# A nanobody against a Christiangramia DUF6265 protein

The starting design is a 122-residue nanobody that lies mainly across the strands of its target, a DUF6265 domain-containing protein from Christiangramia. Every structure and binding outcome here is computed, not measured.

Target sequence: MKLSIILIITLLFSFNNKYQEPHLNQLQQTENFDWLIGEWLRTNGKKESITTEIWEKASGNLYLGTGLTKKNNEIVFKENLRLLKKGSNWIYEVTGVNADATNFVIQSFSENSFIATNPDNPFPKKIEYVYKDEKLVAVISDEDKKIVFEFKRD

Starting nanobody: EVQLLESGGGEVQPGGSLRLSCAASGFTLSSYSNSWYRQAPGKQREWVSVILRNGNTFYAESVKGRFTISRDNAKNTLYLQMSSLRAEDTAVYYCTSRRLRGSKRSRPTTYWGQGTLVTVKP

Backbone model:
């Protein structure tokens, strides 16, 4: 349950705190992924590889990220990432890996997580990020396999 | 006594070019992500471009292909090279520097410059 539910909707000009009524159009969430902002270092990667992710906020509708893996101090993998709002939806966009951008639609999100899917992509079909206790976990998966990226602040 | 000081604004004809500079003092630019924003009269401030700490760059769609952000670490200066300028590029341009949260940098910080005016003549 997203609200401890005590926070109420303020109706009309109730003022001191506006809260959502339970059941009312679900919870009005502040649409932001600010918990993602920062520099992140993967902790569960192969010993010889260093994987990092950096996220920055460009605007209320756009976050910019980059993933980078180094091996023997050389970049062996790099991707550019965007979280961007298009209409009423958020899109997780990956570029720099395939010839064209690969887009995943955000299916759900909370104050500290999101799930994005693209059923037409071979792998992954699902990307999930969860932030908890100063750690960030990203899971990419399809119906058969998953890969877990565990990060701490760098 | 942190400061970001923009310069290089002015009037230019359509199709022309300008290079904006943003000199930083009191901190090291390359330890931050560095951005340009702009605000046209009567409009909301909008993001233009960013160069992240690792050197990766991103651009708003409206300027992609025409503007280039760069950073000279030895001079502690951020640049925005603008070309193929159009009337809609007329705005006050602001540079910003933002320290992202990491384990050694647990306090995020954002600095803003005072702005430099770019006018593209009609």
């Amino acid at each position: 349950m997203k609200l401890s539910i005590i926070l109420i909707i303020t109706l009309l000009f109730s003022f001191n705190n506006k809260y959502q009524e339970p059941h009312l159009n679900q919870l009005q969430q502040t649409e932001n992924f600010d918990w993602l902002i920062g520099e992140w270092l993967r902790t569960n990667g192969k010993k010889e590889s260093i994987t990092t992710e950096i996220w920055e906020k460009a605007s209320g509708n756009l976050y910019l990220g980059t993933g980078l893996t180094k091996k023997n101090n050389e970049i062996v993998f790099k991707e550019n990432l965007r979280l961007l709002k298009k209409g009423s939806n958020w899109i997780y966009e990956v570029t720099g890996v395939n010839a064209d951008a690969t887009n995943f639609v955000i299916q759900s999100f909370s104050e500290n997580s999101f799930i994005a899917t693209n059923p037409d992509n071979p792998f992954p079909k699902k990307i999930e990020y969860v932030y908890k206790d100063e750690k960030l976990v990203a899971v990419i998966s399809d119906e058969d396999k998953k890969i877990v990226f565990e990060f701490k602040r760098d | 006594e942190v400061q970001l000081l923009e310069s290089g604004g002015g009037e230019v004809q359509p199709g022309g070019s300008l290079r904006l500079s943003c000199a930083a003092s009191g901190f090291t630019l390359s330890s931050y992500s560095n951005s340009w924003y702009r605000q046209a009269p009567g409009k909301q401030r909008e993001w233009v471009s960013v160069i992240l700490r690792n050197g990766n760059t991103f651009y708003a769609e409206s300027v992609k292909g025409r503007f280039t952000i760069s950073r000279d670490n030895a001079k502690n200066t951020l640049y925005l090279q603008m070309s193929s300028l159009r009337a809609e590029d007329t705005a006050v341009y602001y540079c910003t520097s933002r320290r992202l949260r990491g384990s050694k940098r647990s306090r995020p910080t954002t600095y803003w410059g005072q702005g430099t005016l770019v006018t593209v003549k009609p």

Numbering is sequential along each chain, not by an antibody scheme. In the binder's framework, Y37 hydrogen-bonds to the backbone of target A58, and W47 rests on target A58, L62 and L64. CDR2 meets the strands with both polar and nonpolar side chains, while CDR3 reaches the target's acidic E39, E56, E134 and D154.

Each candidate is made from, and compared with, the incumbent: the best design so far.

## The CDR loops and the target's acidic residues

What does S33H+R101D, in CDR1 and CDR3, do to the complex?

Prediction: It is strongly destabilized, and no reliable binding mode emerges. Binder S33 only grazes target E56, whereas R101 forms a salt bridge with target E134 and a backbone hydrogen bond with target E39. Aspartate among these acids may be repelled, though the histidine could also contribute.

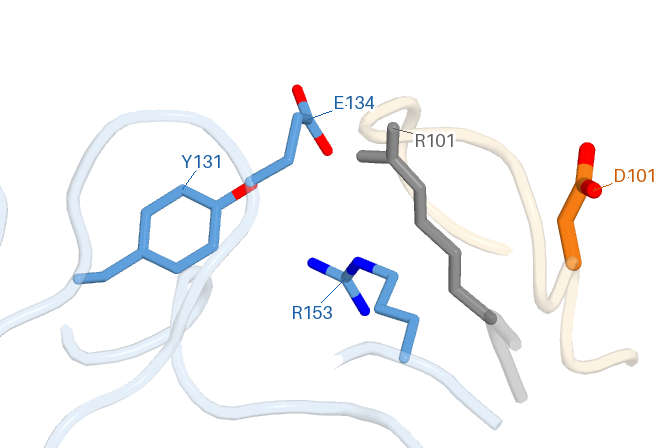
R101D, with the old side chain in gray, the new one in orange, and target Y131, E134 and R153 in blue. In every panel, a dashed line is a polar contact in that particular model; the description keeps to bonds found in a majority of the models.

How does K104R in CDR3 fare?

Prediction: Binding is essentially unchanged, and the starting design remains the incumbent. Neither lysine nor arginine keeps a lasting contact with the target, which fits a neutral exchange of one positive side chain for another.

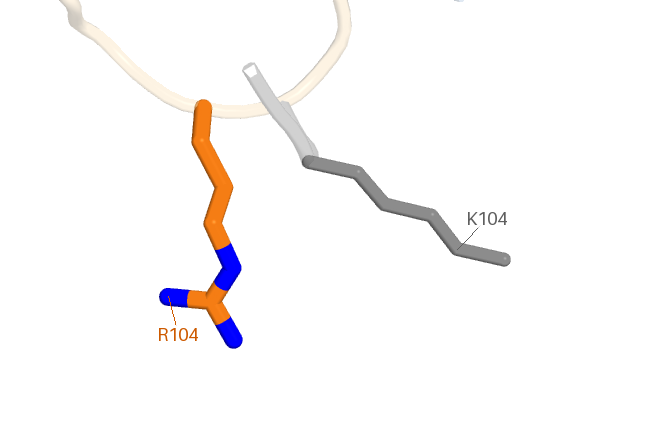
K104R, with the old binder laid onto the new pose and no target residue near enough to draw.

What follows from N56Y+R98Y+G102E, across CDR2 and CDR3?

Prediction: A large loss, with the binder's placement left uncertain. In the incumbent, N56 hydrogen-bonds to target T66, K78 and N80, R98 pairs with target E56, and G102 brushes target E39, R153 and D154. Added bulk, the missing salt bridge or the new negative charge could each be responsible.

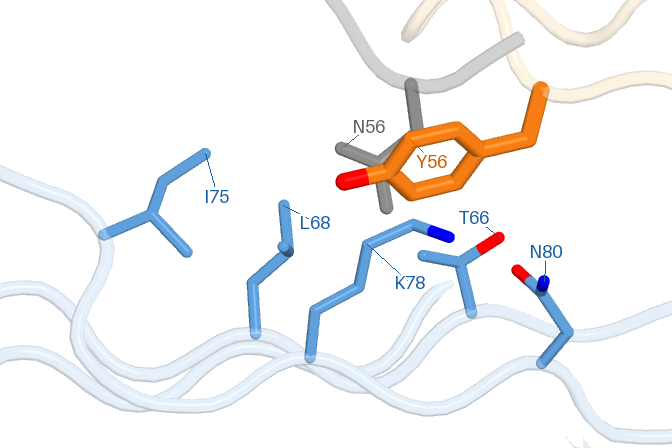
N56Y among target T66, L68, I75, K78 and N80.

And R53Y alone, in CDR2?

Prediction: Modelled affinity falls steeply. The tyrosine hydrogen-bonds to target E39 and lies against target E39 and I54, but cannot reproduce arginine's salt bridge. CDR3 contacts also shift: binder L100 leaves target E39, and binder R101 trades its backbone bond to target E39 and its bridge to E134 for bridges to E39 and D154. These apparently cannot replace a positive charge at position 53.

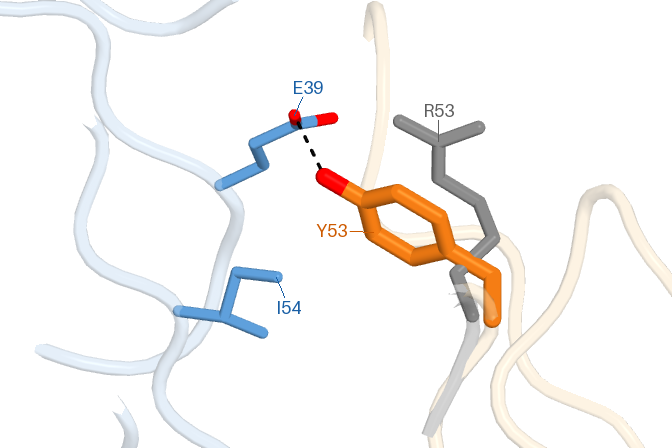
R53Y beside target E39 and I54, with the old binder laid onto the new pose.

What happens with the neighboring CDR3 changes R101Y+G102E?

Prediction: The candidate is far less likely to bind, by the model, and has no dependable pose. It removes the arginine that pairs with target E134 and puts glutamate near target E39 and D154. Charge mismatch is plausible, as is the loss of glycine's flexibility.

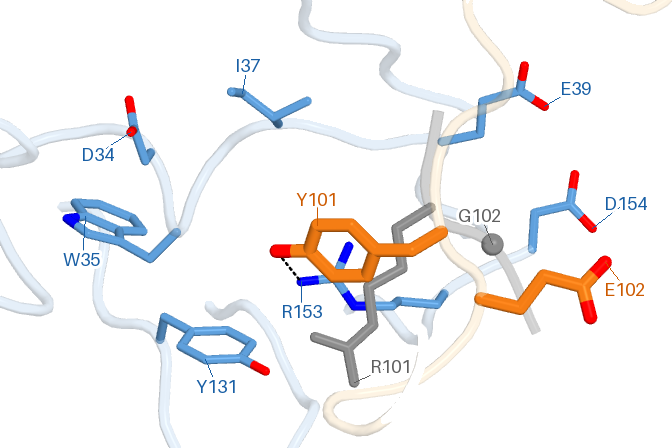
R101Y+G102E with nearby target residues, including I37, E39, R153 and D154.

How does CDR3 respond to R98N+S103W+R105H?

Prediction: The complex is greatly destabilized and its geometry unresolved. Asparagine cannot keep the salt bridge from binder R98 to target E56. Tryptophan adds bulk where binder S103 bonds backbone to backbone with target D154, while binder R105 has no regular partner to lose. Their separate effects are unknown.

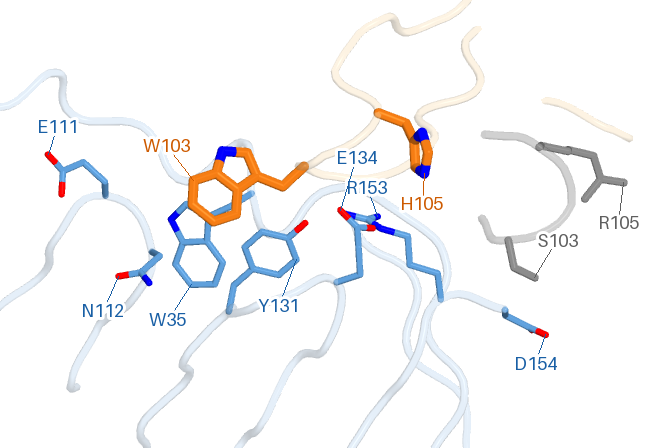
S103W+R105H laid onto the earlier pose, near target residues including W35, E134, R153 and D154.

## Packing surfaces and the surrounding loops

What is the effect of F58I in CDR2?

Prediction: A large loss, and the model cannot place the binder with confidence. Binder F58 lies against target L64 and N80. Isoleucine is also hydrophobic, so the ring's size or flat shape probably matters here.

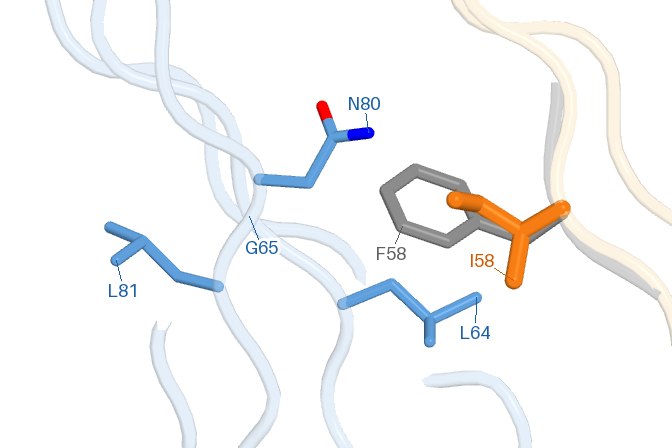
F58I laid onto the earlier pose, beside target L64, G65, N80 and L81.

Where does R98L+S103N, in CDR3, leave the design?

Prediction: Much less likely to bind, with no trustworthy arrangement. Leucine offers target E56 no countercharge, whereas asparagine could in principle keep the backbone bond to target D154. That points toward the loss of binder R98, without isolating it.

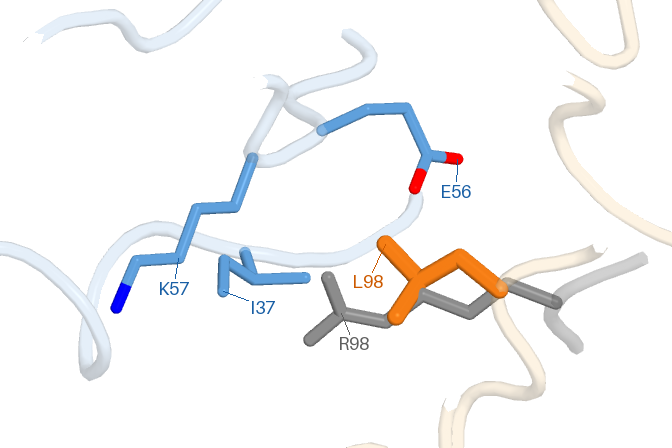
R98L near target I37, E56 and K57.

What about L100F, also in CDR3?

Prediction: Expected affinity drops sharply, and the pose becomes uncertain. Binder L100 sits against target G38 and E39. Glycine has no side chain, so leucine approaches the strand's backbone, where a larger, rigid ring may not fit.

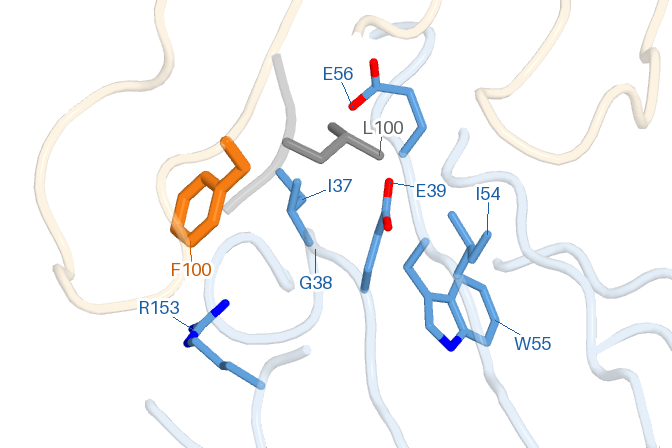
L100F with surrounding target residues, including G38, E39, W55 and E56.

How does F58L+S103D, in CDR2 and CDR3, compare?

Prediction: A heavy loss, without a convincing complex. The ring against target L64 and N80 is gone, and a negative charge arrives near target D154. Either could be unfavorable.

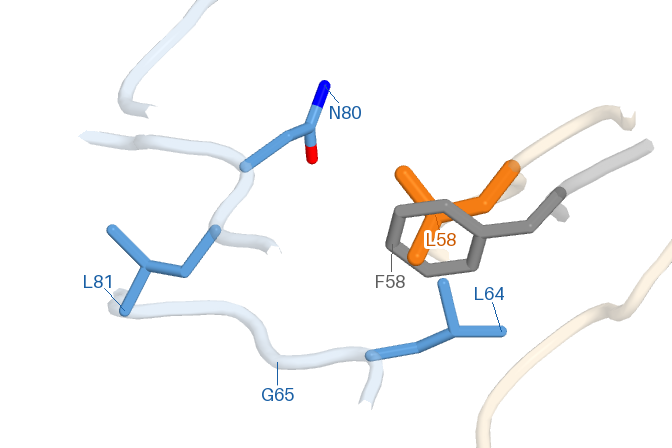
F58L beside target L64, G65, N80 and L81.

What comes of S33R+K104I, in CDR1 and CDR3?

Prediction: The pair strongly destabilizes the complex, leaving no clear binding mode. The old contacts do not explain this, since binder S33 only skims target E56 and binder K104 has no consistent partner. Crowding by arginine or an altered loop shape is possible.

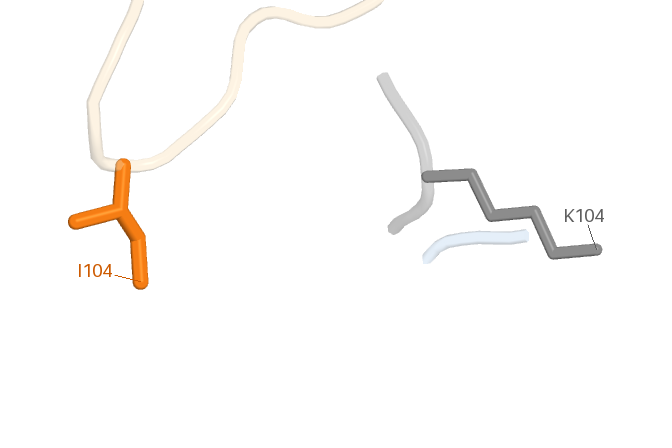
K104I laid onto the earlier pose, with no target residue close enough to show.

What does F58L do by itself?

Prediction: Computed affinity falls a long way, again without a reliable pose. Losing the ring against target L64 and N80 is therefore enough, even without S103D. With isoleucine and leucine faring alike, the site appears to need more than a merely hydrophobic side chain.

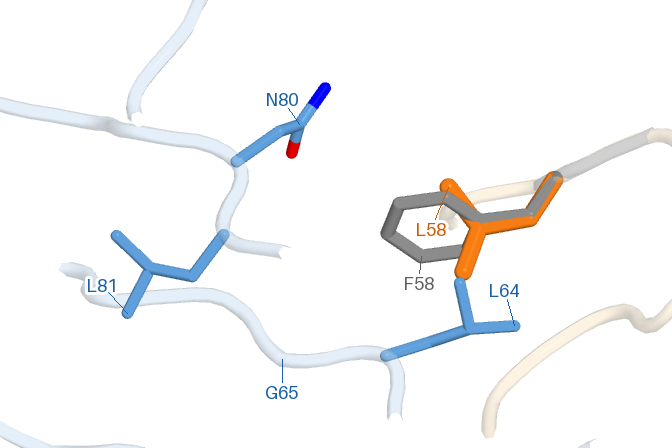
F58L laid onto the earlier pose, with target L64, G65, N80 and L81.

## Binder position 56 and the CDR3 loop

What is the result of N56M+S103R, in CDR2 and CDR3?

Prediction: A gain, and this candidate becomes the incumbent. Methionine replaces asparagine's hydrogen bonds with packing against target T66 and K78, and binder L52 now also reaches target I54. Binder R103 keeps the backbone bond to target D154. Threonine's methyl group and lysine's carbon chain may suit a nonpolar neighbor, though neither change can take sole credit.

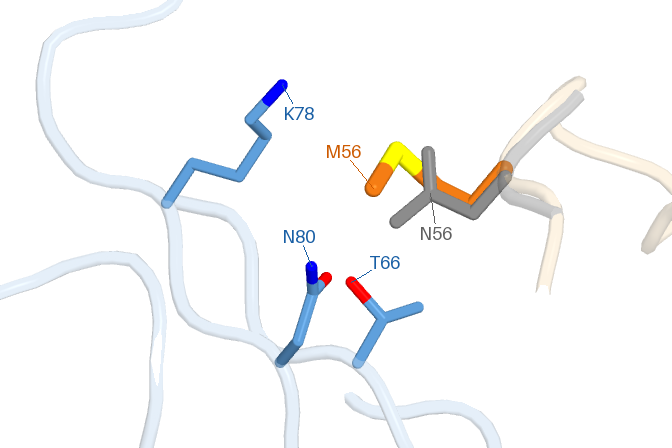
N56M beside target T66, K78 and N80.

On that background, how does R101Q in CDR3 perform?

Prediction: It is less likely to bind, so R101 stays. Glutamine still rests against target R153 and removes the repulsion between the arginines, but the salt bridge to target E134 and the backbone bond to target E39 disappear. Here the losses seem to outweigh the relief.

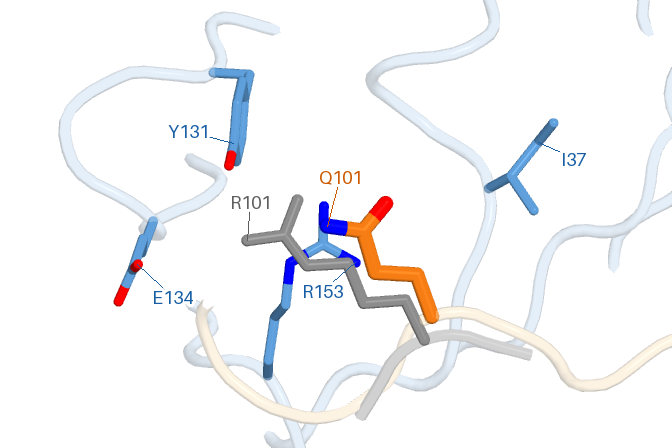
R101Q near target I37, Y131, E134 and R153.

What does R98D+R103N bring to CDR3?

Prediction: A severe loss, with no settled placement. Aspartate puts a negative charge where binder R98 pairs with target E56, making repulsion a likely cause. Asparagine also replaces the arginine whose backbone bonds to target D154, and may share the blame.

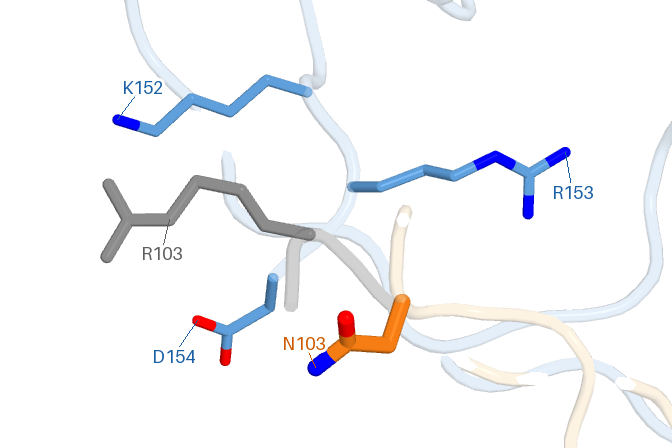
R103N beside target K152, R153 and D154.

How does M56V in CDR2 affect the complex?

Prediction: It stabilizes the complex and is carried forward with R103. Valine keeps the packing against target T66 and gives up target K78. The contacts alone do not explain the gain, but a short, branched side chain may fit with less loss of freedom than flexible methionine.

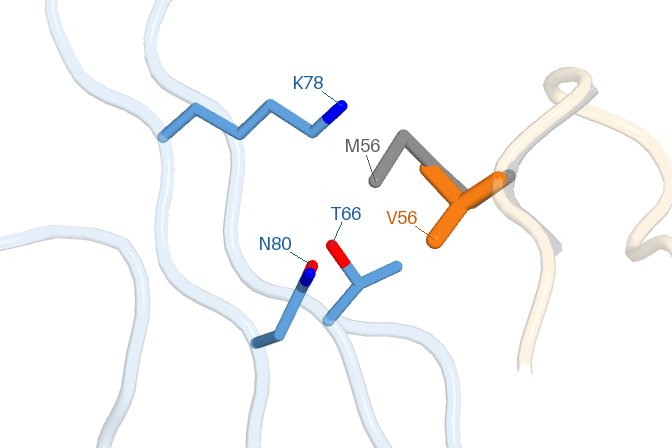
M56V near target T66, K78 and N80.

What happens when CDR3 takes R99D+R103S+K104R?

Prediction: Modelled affinity rises, making this the incumbent. Binder position 99 has no persistent contact before or after. Restoring S103 removes a positive charge near target K152, along with that position's backbone bond and packing with target D154. Binder S103 and R104 only brush target E134 and R153.

Binder R101 loses its backbone bond to target E39 and its bridge to target E134, but also escapes the like charge of target R153. The loop may be settling with less repulsion, and that bridge seems dispensable in this arrangement. No single change is isolated as the cause.

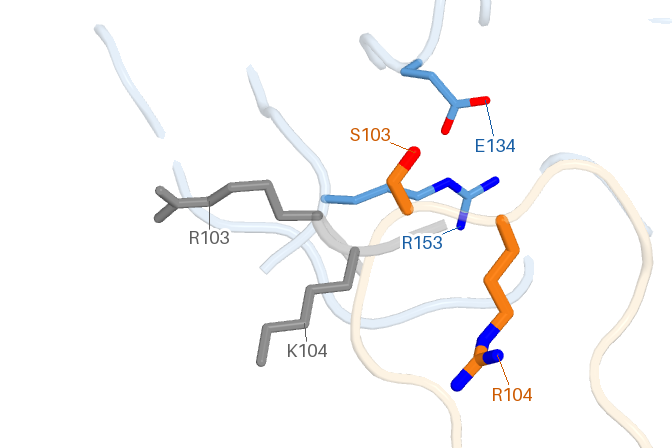
R103S+K104R near target E134 and R153, with the old binder laid onto the new pose.

## The whole interface

This last incumbent is the best design overall, with a large predicted gain over the start. Its net changes are N56V+R99D+K104R.

Final nanobody: EVQLLESGGGEVQPGGSLRLSCAASGFTLSSYSNSWYRQAPGKQREWVSVILRNGVTFYAESVKGRFTISRDNAKNTLYLQMSSLRAEDTAVYYCTSRDLRGSRRSRPTTYWGQGTLVTVKP

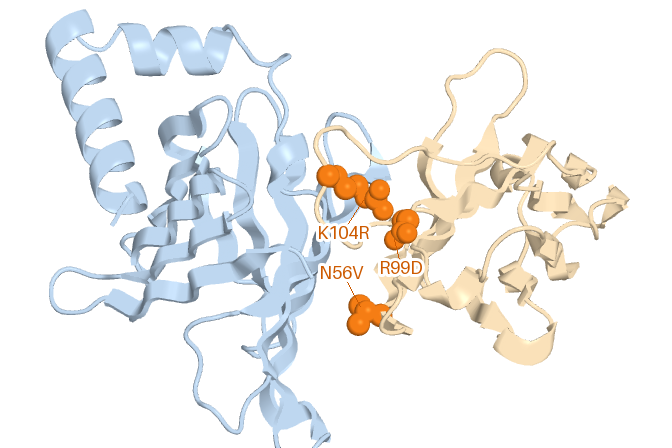
The final complex, with the target in pale blue, the binder in pale orange and side chains that differ from the start as orange spheres.

The interface is confidently predicted. Binder Y37 and W47 keep their framework contacts, binder E61 forms a salt bridge with target R82, and binder S33 hydrogen-bonds to target E56. CDR3's backbone bonds now run from L100 to target E39 and from G102 to target D154.

The predictions favor arginines at binder positions 53 and 98, facing target E39 and E56, although R98 is only ever changed alongside other residues. They favor an aromatic ring at 58, leucine at 100 and a compact nonpolar side chain at 56 against target T66. Arginine is preferred to glutamine at 101, though its partners vary with the loop.

They argue against aliphatic substitutes for binder F58 and a phenyl ring at 100. Less certainly, because the evidence comes from combined changes, they also disfavor large side chains at binder position 33 and acidic ones at 98, 101 or 102, where CDR3 meets the target's own acids.